The starting design is a 64-residue minibinder whose two helices, joined by a loop, lie against a mostly helical site on its target, a DUF7344 domain-containing protein from Halobacteriales.

Starting design: SGETPSEAVRRILNPLLAEFIDLIDNHDPDDPEVRAKLDKVLREIRRAVKRLRKAEAEEAAAAQ

Target: MERPPASATMDLSLEDALDCLSNKRRRHTIDIVDASDEPLSLSAVAERVAARQYDVDRDAVTGKQRKAVYTGLYQAHMGKLTAVDAVAFDERAKVLEPAENTAGLAHTLRWLRTQFSGGQRERPRP

Co-folded model of the target and the binder:
């Protein structure tokens, strides 16, 4: 591909950021990783995403729910997340860590919601 | 004077961002119809951002 100029890269970067944020499981993953003080296993992330997706406490997440989220994150979403540096993923260890754009993407989502949605839903607090 | 070119583009961009938020919060992202609307909105956002950057660059050059 010829020519993504710097300005085209920034335009594409905003589109890529918003496309990344268009899926609820990817949004939850970014928020969870951004809020964590330590690396998280994919299993731990899947449990926390499932709790948010199904609106239950973490201890009420079923094995079926967690496995469905784990599989979807690993097979469908991890590539998209790593491609925009939304998370860093250690494939061998199955561990997620913050990456270059984790905080920026989490902030973008929070900012957009306060500007347009009226902030009606609970959000993970910083 | 009135609205700057970059301010005019931001007025176009803000409704697009609002539509993006509505689609991602209130609709099923796996629905092909919703996906098509998201793709359209994202394309329009990209166009508006390109126009915004051009307008901002021209305004910055004029201010020098």
């Amino acid at each position: 591909m010829e020519r993504p100029p710097a300005s085209a890269t920034m335009d594409l970067s905003l589109e890529d950021a918003l496309d990344c944020l268009s899926n609820k499981r990817r949004r939850h993953t970014i928020d969870i990783v951004d809020a964590s003080d330590e690396p998280l296993s994919l299993s731990a992330v899947a449990e926390r995403v499932a709790a948010r997706q199904y609106d239950v406490d973490r201890d009420a997440v079923t094995g079926k729910q967690r496995k469905a989220v784990y599989t979807g994150l690993y097979q469908a979403h991890m590539g998209k997340l790593t491609a925009v540096d939304a998370v860093a993923f250690d494939e061998r260890a199955k561990v997620l860590e913050p990456a270059e754009n984790t905080a920026g993407l989490a902030h973008t989502l929070r900012w957009l919601r306060t500007q347009f949605s009226g902030g009606q839903r609970e959000r993970p607090r910083p | 004077s009135g609205e700057t070119p970059s301010e005019a583009v931001r007025r176009i961009l803000n409704p697009l961002l609002a539509e993006f938020i509505d689609l991602i919060d209130n609709h099923d992202p796996d629905d092909p119809e919703v996906r098509a609307k998201l793709d359209k909105v994202l394309r329009e956002i990209r166009r508006a951002v390109k126009r915004l950057r051009k307008a901002e660059a021209e305004e910055a050059a004029a201010a020098q």

All structures and outcomes here come from computation, not from measurements of binding.

On the binder's first helix, Asn14, Leu17, Ala18 and Ile21 cover the patch formed by target Leu112 and Phe116. Binder Phe20 and Ile24 meet target Ser22, and binder Asp25 pairs with target Arg113. On the second helix, Leu42, Ile45 and Val49 rest along target Leu18 and Leu14, while Arg35 and Arg46 form salt bridges with target Asp19 and Glu15, respectively. Each round alters the binder, working from the best design so far.

What does Phe20→Asn do in the first helix?

Result: The variant is predicted to bind more weakly. The phenylalanine ring lies against target Leu18 and Ser22, and a small polar amide is probably a poor replacement for that nonpolar surface. The variant cannot be placed reliably, so its contacts are unknown.

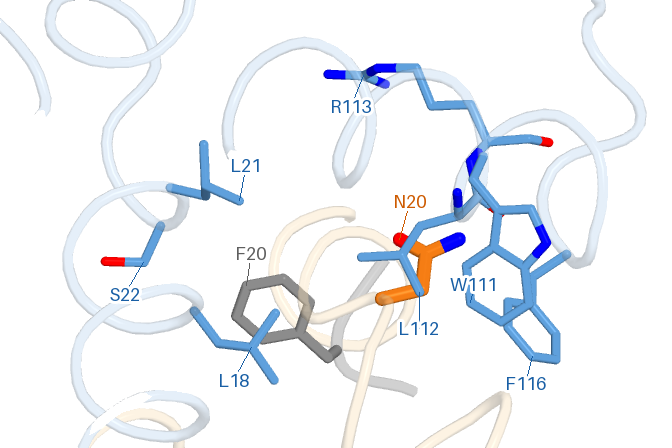
Phe20→Asn laid onto the earlier pose, with the old side chain gray, the new one orange and target residues, including Leu18 and Ser22, blue. Dashes in these pictures mark polar contacts in a single prediction; the discussion ignores those that don't recur across predictions.

How does Leu17→Trp + Val49→Trp, one swap in each helix, fare?

Result: Predicted affinity falls. Binder Leu17 sits against target Leu112 and Phe116, and binder Val49 against target Leu14. No trustworthy arrangement emerges with the tryptophans. Their bulk may hold the helices off the target, though either swap could be responsible.

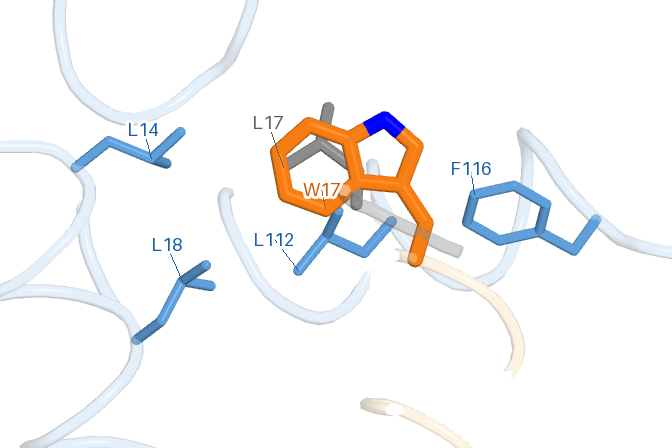
Leu17→Trp beside target Leu112 and Phe116.

What follows from Ile24→Asp, late in the first helix?

Result: Predicted affinity is lower. The isoleucine touches target Ser22 and Arg27. An aspartate might seem a natural partner for that arginine, but the model finds no convincing placement, suggesting that isoleucine's nonpolar shape matters more here than charge.

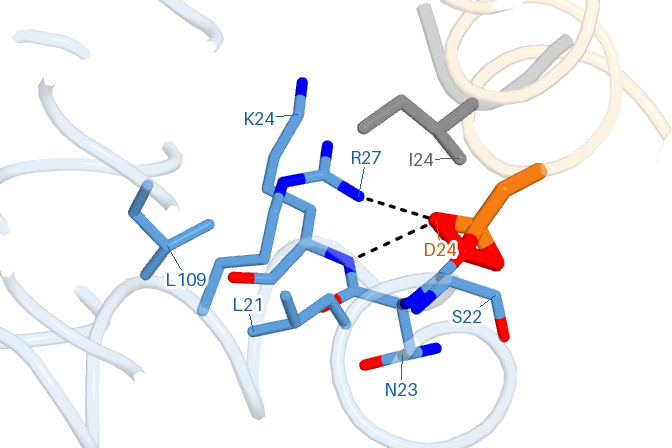
Ile24→Asp near target Ser22 and Arg27.

What about Leu17→Ile + Phe20→Asp, a helical turn apart?

Result: This pair is predicted to bind more weakly. The original side chains span target Leu112, Phe116, Leu18 and Ser22, while the variant's position is uncertain. Putting a charge beside target Leu18 is a plausible cost, but it cannot be separated from the altered branching at binder position 17.

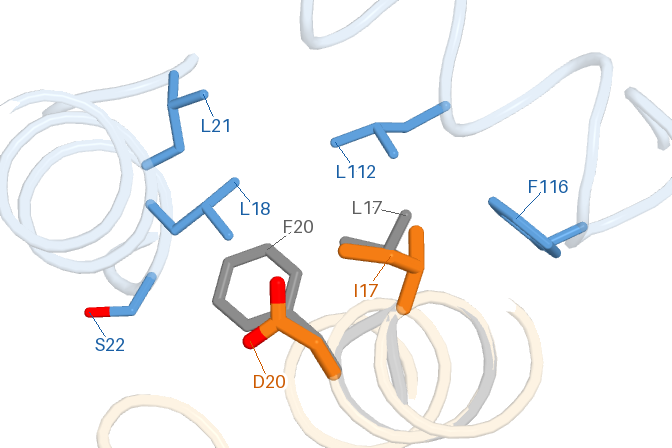
Leu17→Ile + Phe20→Asp laid onto the earlier pose, with target Leu18, Ser22, Leu112 and Phe116.

What happens with Pro29→Asp in the connecting loop?

Result: The design is predicted to bind far more tightly, and the swap is carried forward. Proline only grazes target Ser22. Aspartate settles against target Asn23 and Lys24, hydrogen-bonds to the Lys24 backbone and forms a salt bridge with Arg27. An acid seems well matched to this basic stretch.

The binder also shifts. Its Asp28 now pairs with target Lys24, its Asp25 rests against target Arg113, and its Arg10 nears the similarly charged target Arg3. Binder Ile24 leaves target Ser22.

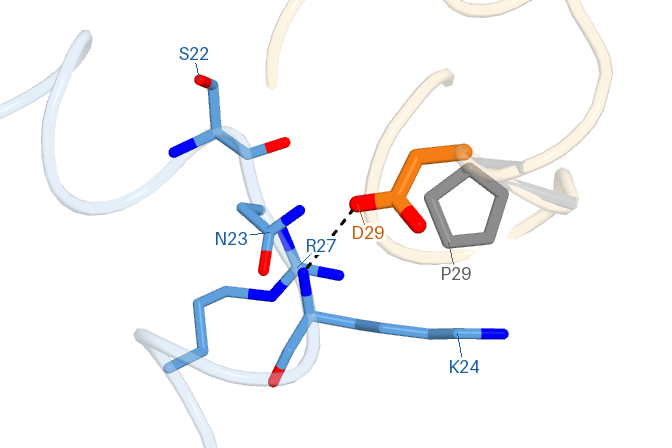
Pro29→Asp with target Asn23, Lys24 and Arg27, the old binder laid onto the new pose.

How does the design respond to Arg10→Tyr + Asn14→Met in the first helix?

Result: Predicted affinity is about the same, and neither swap is kept. Tyrosine removes the positive charge near target Arg3, touches Arg3 and Pro4, and hydrogen-bonds to the Pro4 backbone. Methionine retains asparagine's contact with target Phe116 and also reaches Pro4. Contacts with this possibly mobile end of the target may be worth little.

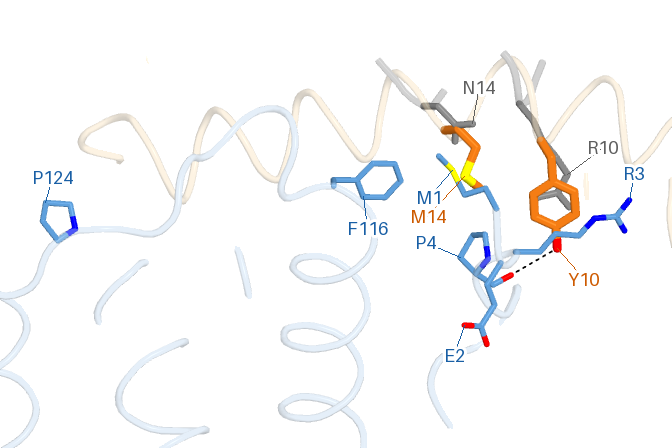
Arg10→Tyr + Asn14→Met near target Arg3, Pro4 and Phe116.

What is the effect of Pro15→Ala, within the first helix?

Result: Predicted binding is essentially unchanged, so proline stays. Alanine generally suits a helix better, but that brings no evident benefit here, where neither residue makes lasting contact with the target.

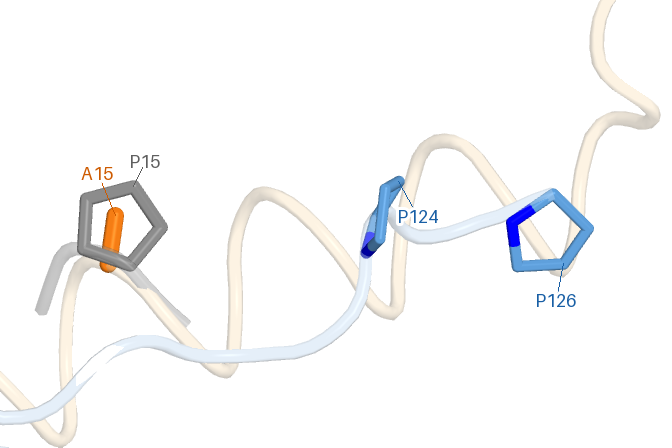
Pro15→Ala with target Pro124 and Pro126.

And Arg11→Gln, one turn earlier?

Result: Predicted affinity holds level, and the swap is left out. Neither side chain engages the target consistently, so this positive charge appears to matter little to the interface.

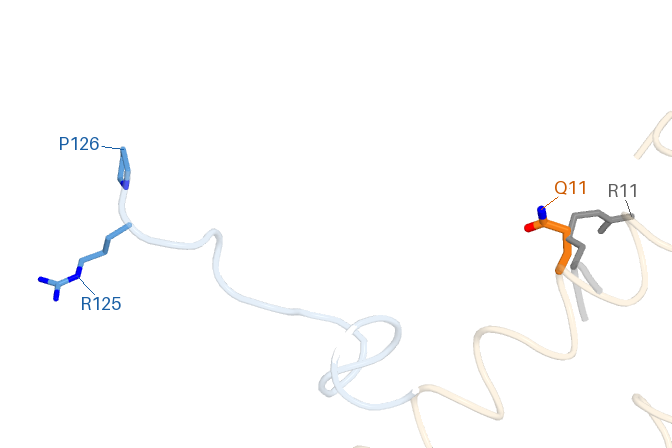
Arg11→Gln with target Arg125 and Pro126.

What comes of Asn14→Tyr + Ala48→Ile, which alters both helices?

Result: The variant is predicted to bind about as tightly, and is not adopted. Tyrosine touches target Phe116, as asparagine does, and adds a hydrogen bond to the backbone of target Glu2, again near the chain's end. Binder position 48 has no regular partner before or after.

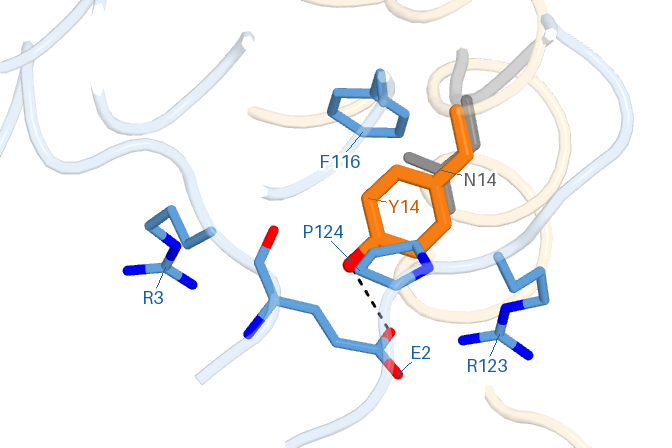
Asn14→Tyr beside target Glu2 and Phe116.

How do the adjacent first-helix swaps Glu19→Asp + Phe20→Ser turn out?

Result: Predicted affinity falls steeply. Binder Glu19 has no stable target contact, whereas Phe20 now nestles among target Leu18, Leu21 and Ser22. The variant has no dependable pose. Losing the ring is the likelier cause, in line with the earlier polar replacements, although this round does not isolate it.

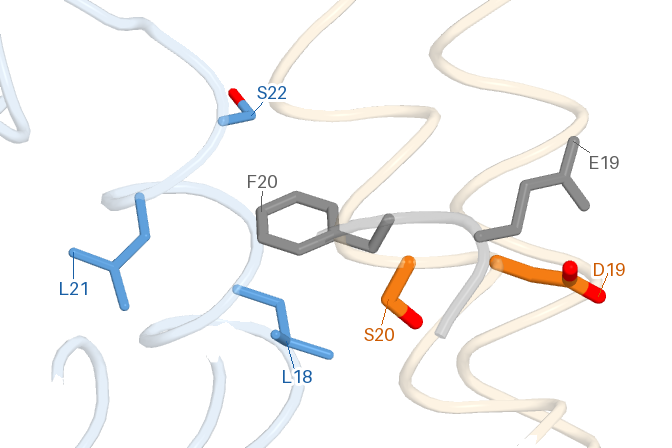
Glu19→Asp + Phe20→Ser near target Leu18, Leu21 and Ser22.

What does Leu42→Phe do in the second helix?

Result: The design is predicted to bind far more weakly. Leucine rests on target Leu18 and Asp19, and phenylalanine keeps both while adding Ser22. The contacts alone do not explain the loss, though the rigid ring may fit this space poorly.

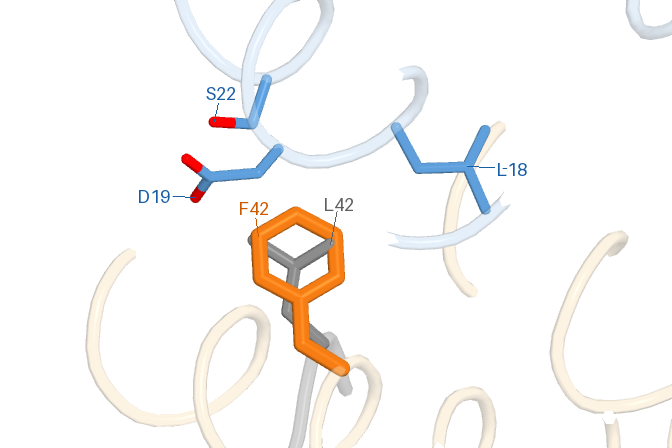
Leu42→Phe against target Leu18, Asp19 and Ser22.

What about Ile24→Leu + Arg35→Glu, on either side of the loop?

Result: Predicted affinity is much lower. In the best design so far, Ile24 leans on target Arg27 and hydrogen-bonds to it through the binder backbone, while Arg35 bonds to the backbone of target Ser22. Leucine touches target Ser22, Arg27 and Leu109, but glutamate finds no steady partner, and both hydrogen bonds vanish.

The binder also moves, parting its Phe20 from target Leu21 and its Ile21 from target Phe116. Either swap could be behind the disruption.

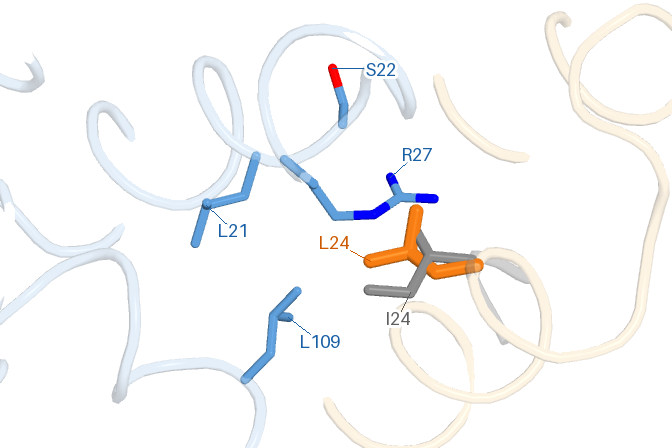
Ile24→Leu among target Ser22, Arg27 and Leu109.

How does Ile24→Trp fare on its own?

Result: Predicted affinity drops sharply. Tryptophan preserves the interactions with target Arg27 and also reaches Leu21, Ser22, Leu109 and Leu112. However, binder Phe20 loses target Leu21, binder Ile21 and Asp25 stop pressing against target Arg113, and binder Arg35 approaches the positive target Arg26. The large ring seems to gain its contacts at its neighbours' expense.

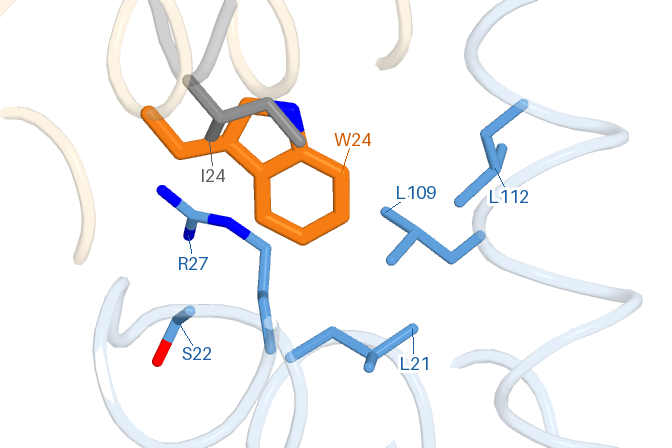
Ile24→Trp among target Leu21, Arg27, Leu109 and Leu112.

What happens with Asp28→Glu + Arg35→His, in the loop and second helix?

Result: The pair is predicted to bind more weakly. Glutamate keeps the charge but not the salt bridge to target Lys24, and histidine lacks arginine's bond to the target Ser22 backbone. Binder Asp29 and Asp30 also lose their bridges to target Arg27 and Arg25. Side-chain length may matter to this network, but the blame cannot be divided.

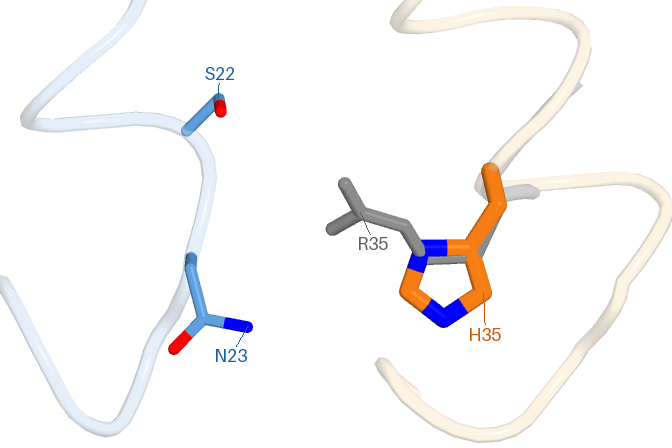
Arg35→His near target Ser22 and Asn23.

What follows from Gly2→Pro + Val49→Leu, near the binder's start and in its second helix?

Result: Predicted affinity rises, and both swaps join the best design so far. Valine by now only brushes target Leu14, whereas the longer leucine lies against both Leu14 and Glu15. Binder position 2 makes no sustained contact either way, so leucine's reach is the likelier explanation, though neither swap is tested alone.

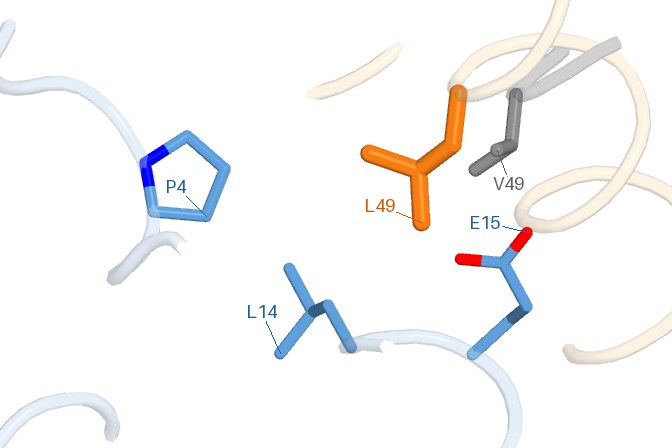
Val49→Leu beside target Leu14 and Glu15.

What is the effect of Leu13→Glu in the first helix?

Result: Predicted affinity is lower. The leucine has no persistent target contact, and glutamate merely skims target Leu14. Target Arg3 loses its salt bridge with binder Glu56, along with its proximity to binder Arg10. That lost bridge, or a charge beside a nonpolar patch, may account for the decline.

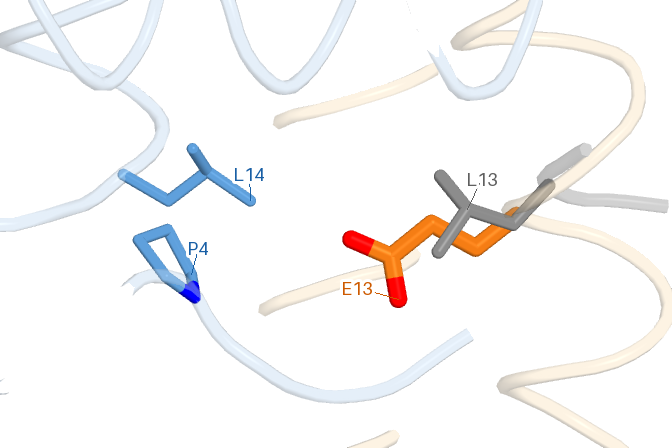
Leu13→Glu near target Pro4 and Leu14.

How does Asp29→Arg + Glu56→Gln, in the loop and second helix, turn out?

Result: The variant is predicted to bind far more weakly. Binder Asp29 holds target Lys24 and Arg27, and binder Glu56 pairs with target Arg3. Without these acids, the complex cannot be modelled with confidence. Repulsion between the new arginine and the basic patch is plausible, and neutralizing position 56 may contribute.

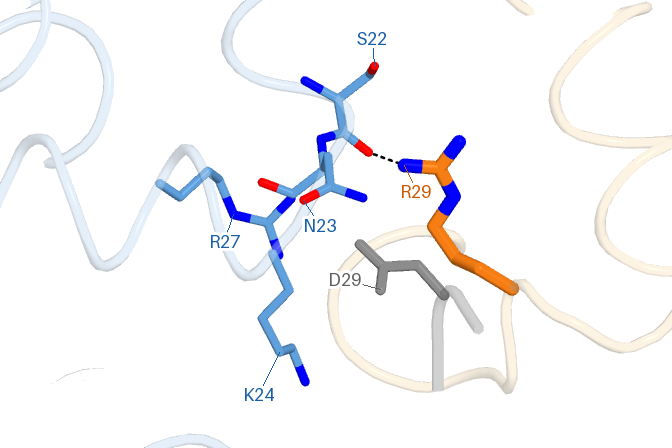
Asp29→Arg near target Lys24 and Arg27.

What does Ile24→Asp do now, in a design carrying Pro2, Asp29 and Leu49?

Result: Predicted affinity falls a long way. Isoleucine supplies packing and a backbone hydrogen bond to target Arg27, and the aspartate variant again has no reliable placement. Together with the leucine and tryptophan rounds, this suggests a need for isoleucine's particular shape as well as its nonpolar character.

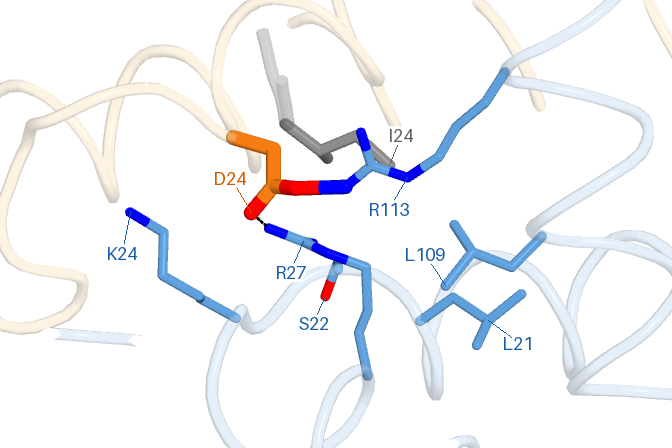
Ile24→Asp with target Leu21, Ser22 and Arg27.

What comes of Asn14→Ala in the first helix?

Result: Predicted affinity barely moves, and asparagine is retained. It touches target Met1 and Phe116, while alanine hardly reaches Phe116, and binder Leu17 gains contact with target Leu112. As the methionine and tyrosine variants also suggest, position 14 seems tolerant.

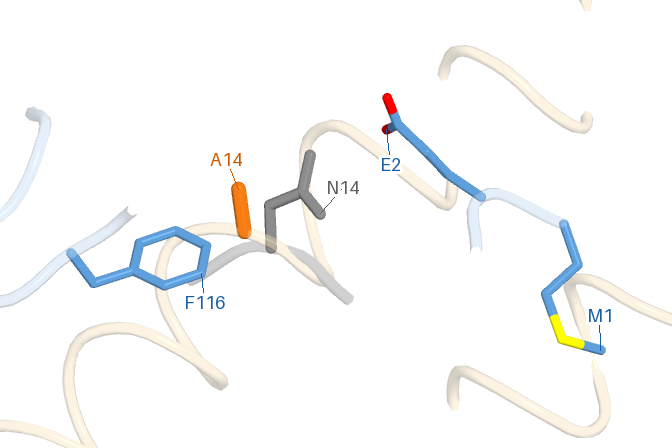
Asn14→Ala near target Met1 and Phe116.

The best design overall carries Gly2→Pro + Pro29→Asp + Val49→Leu. It is predicted to bind far more tightly than the start, with a confidently modelled interface.

Final design: SPETPSEAVRRILNPLLAEFIDLIDNHDDDDPEVRAKLDKVLREIRRALKRLRKAEAEEAAAAQ

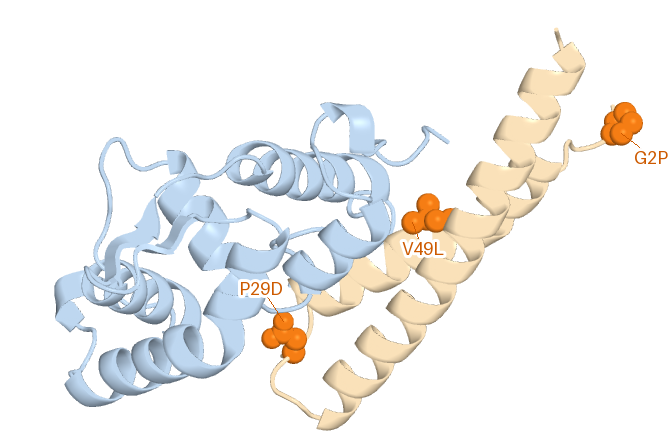
The final complex, with the target pale blue, the binder pale orange and side chains that differ from the start as orange spheres.

For this target, the predictions favor a closely fitted nonpolar face beside an acidic loop. The binder's face wants an aromatic Phe20 against target Leu18, Leu21 and Ser22, a branched Ile24 against target Arg27, and an aliphatic Leu42 against target Leu18. Leucine probably helps at position 49 by reaching target Leu14. Binder Leu17, Ala18 and Ile21 cover target Phe116, although none is tested alone.

In the loop, Asp29 gives the clearest predicted gain, joining binder Asp28 and Asp30 opposite target Lys24, Arg25 and Arg27. Binder Arg35 and Glu56 also look worth keeping, on the evidence of paired swaps, while positions 10, 11, 14, 15 and 48 accept the changes tried.

The predictions argue against small polar residues at binder positions 20 and 24, larger rings at 24 and 42, an acid at 13 and, probably, a positive charge at 29. Extra contacts are not enough when a side chain's size or charge does not suit its site.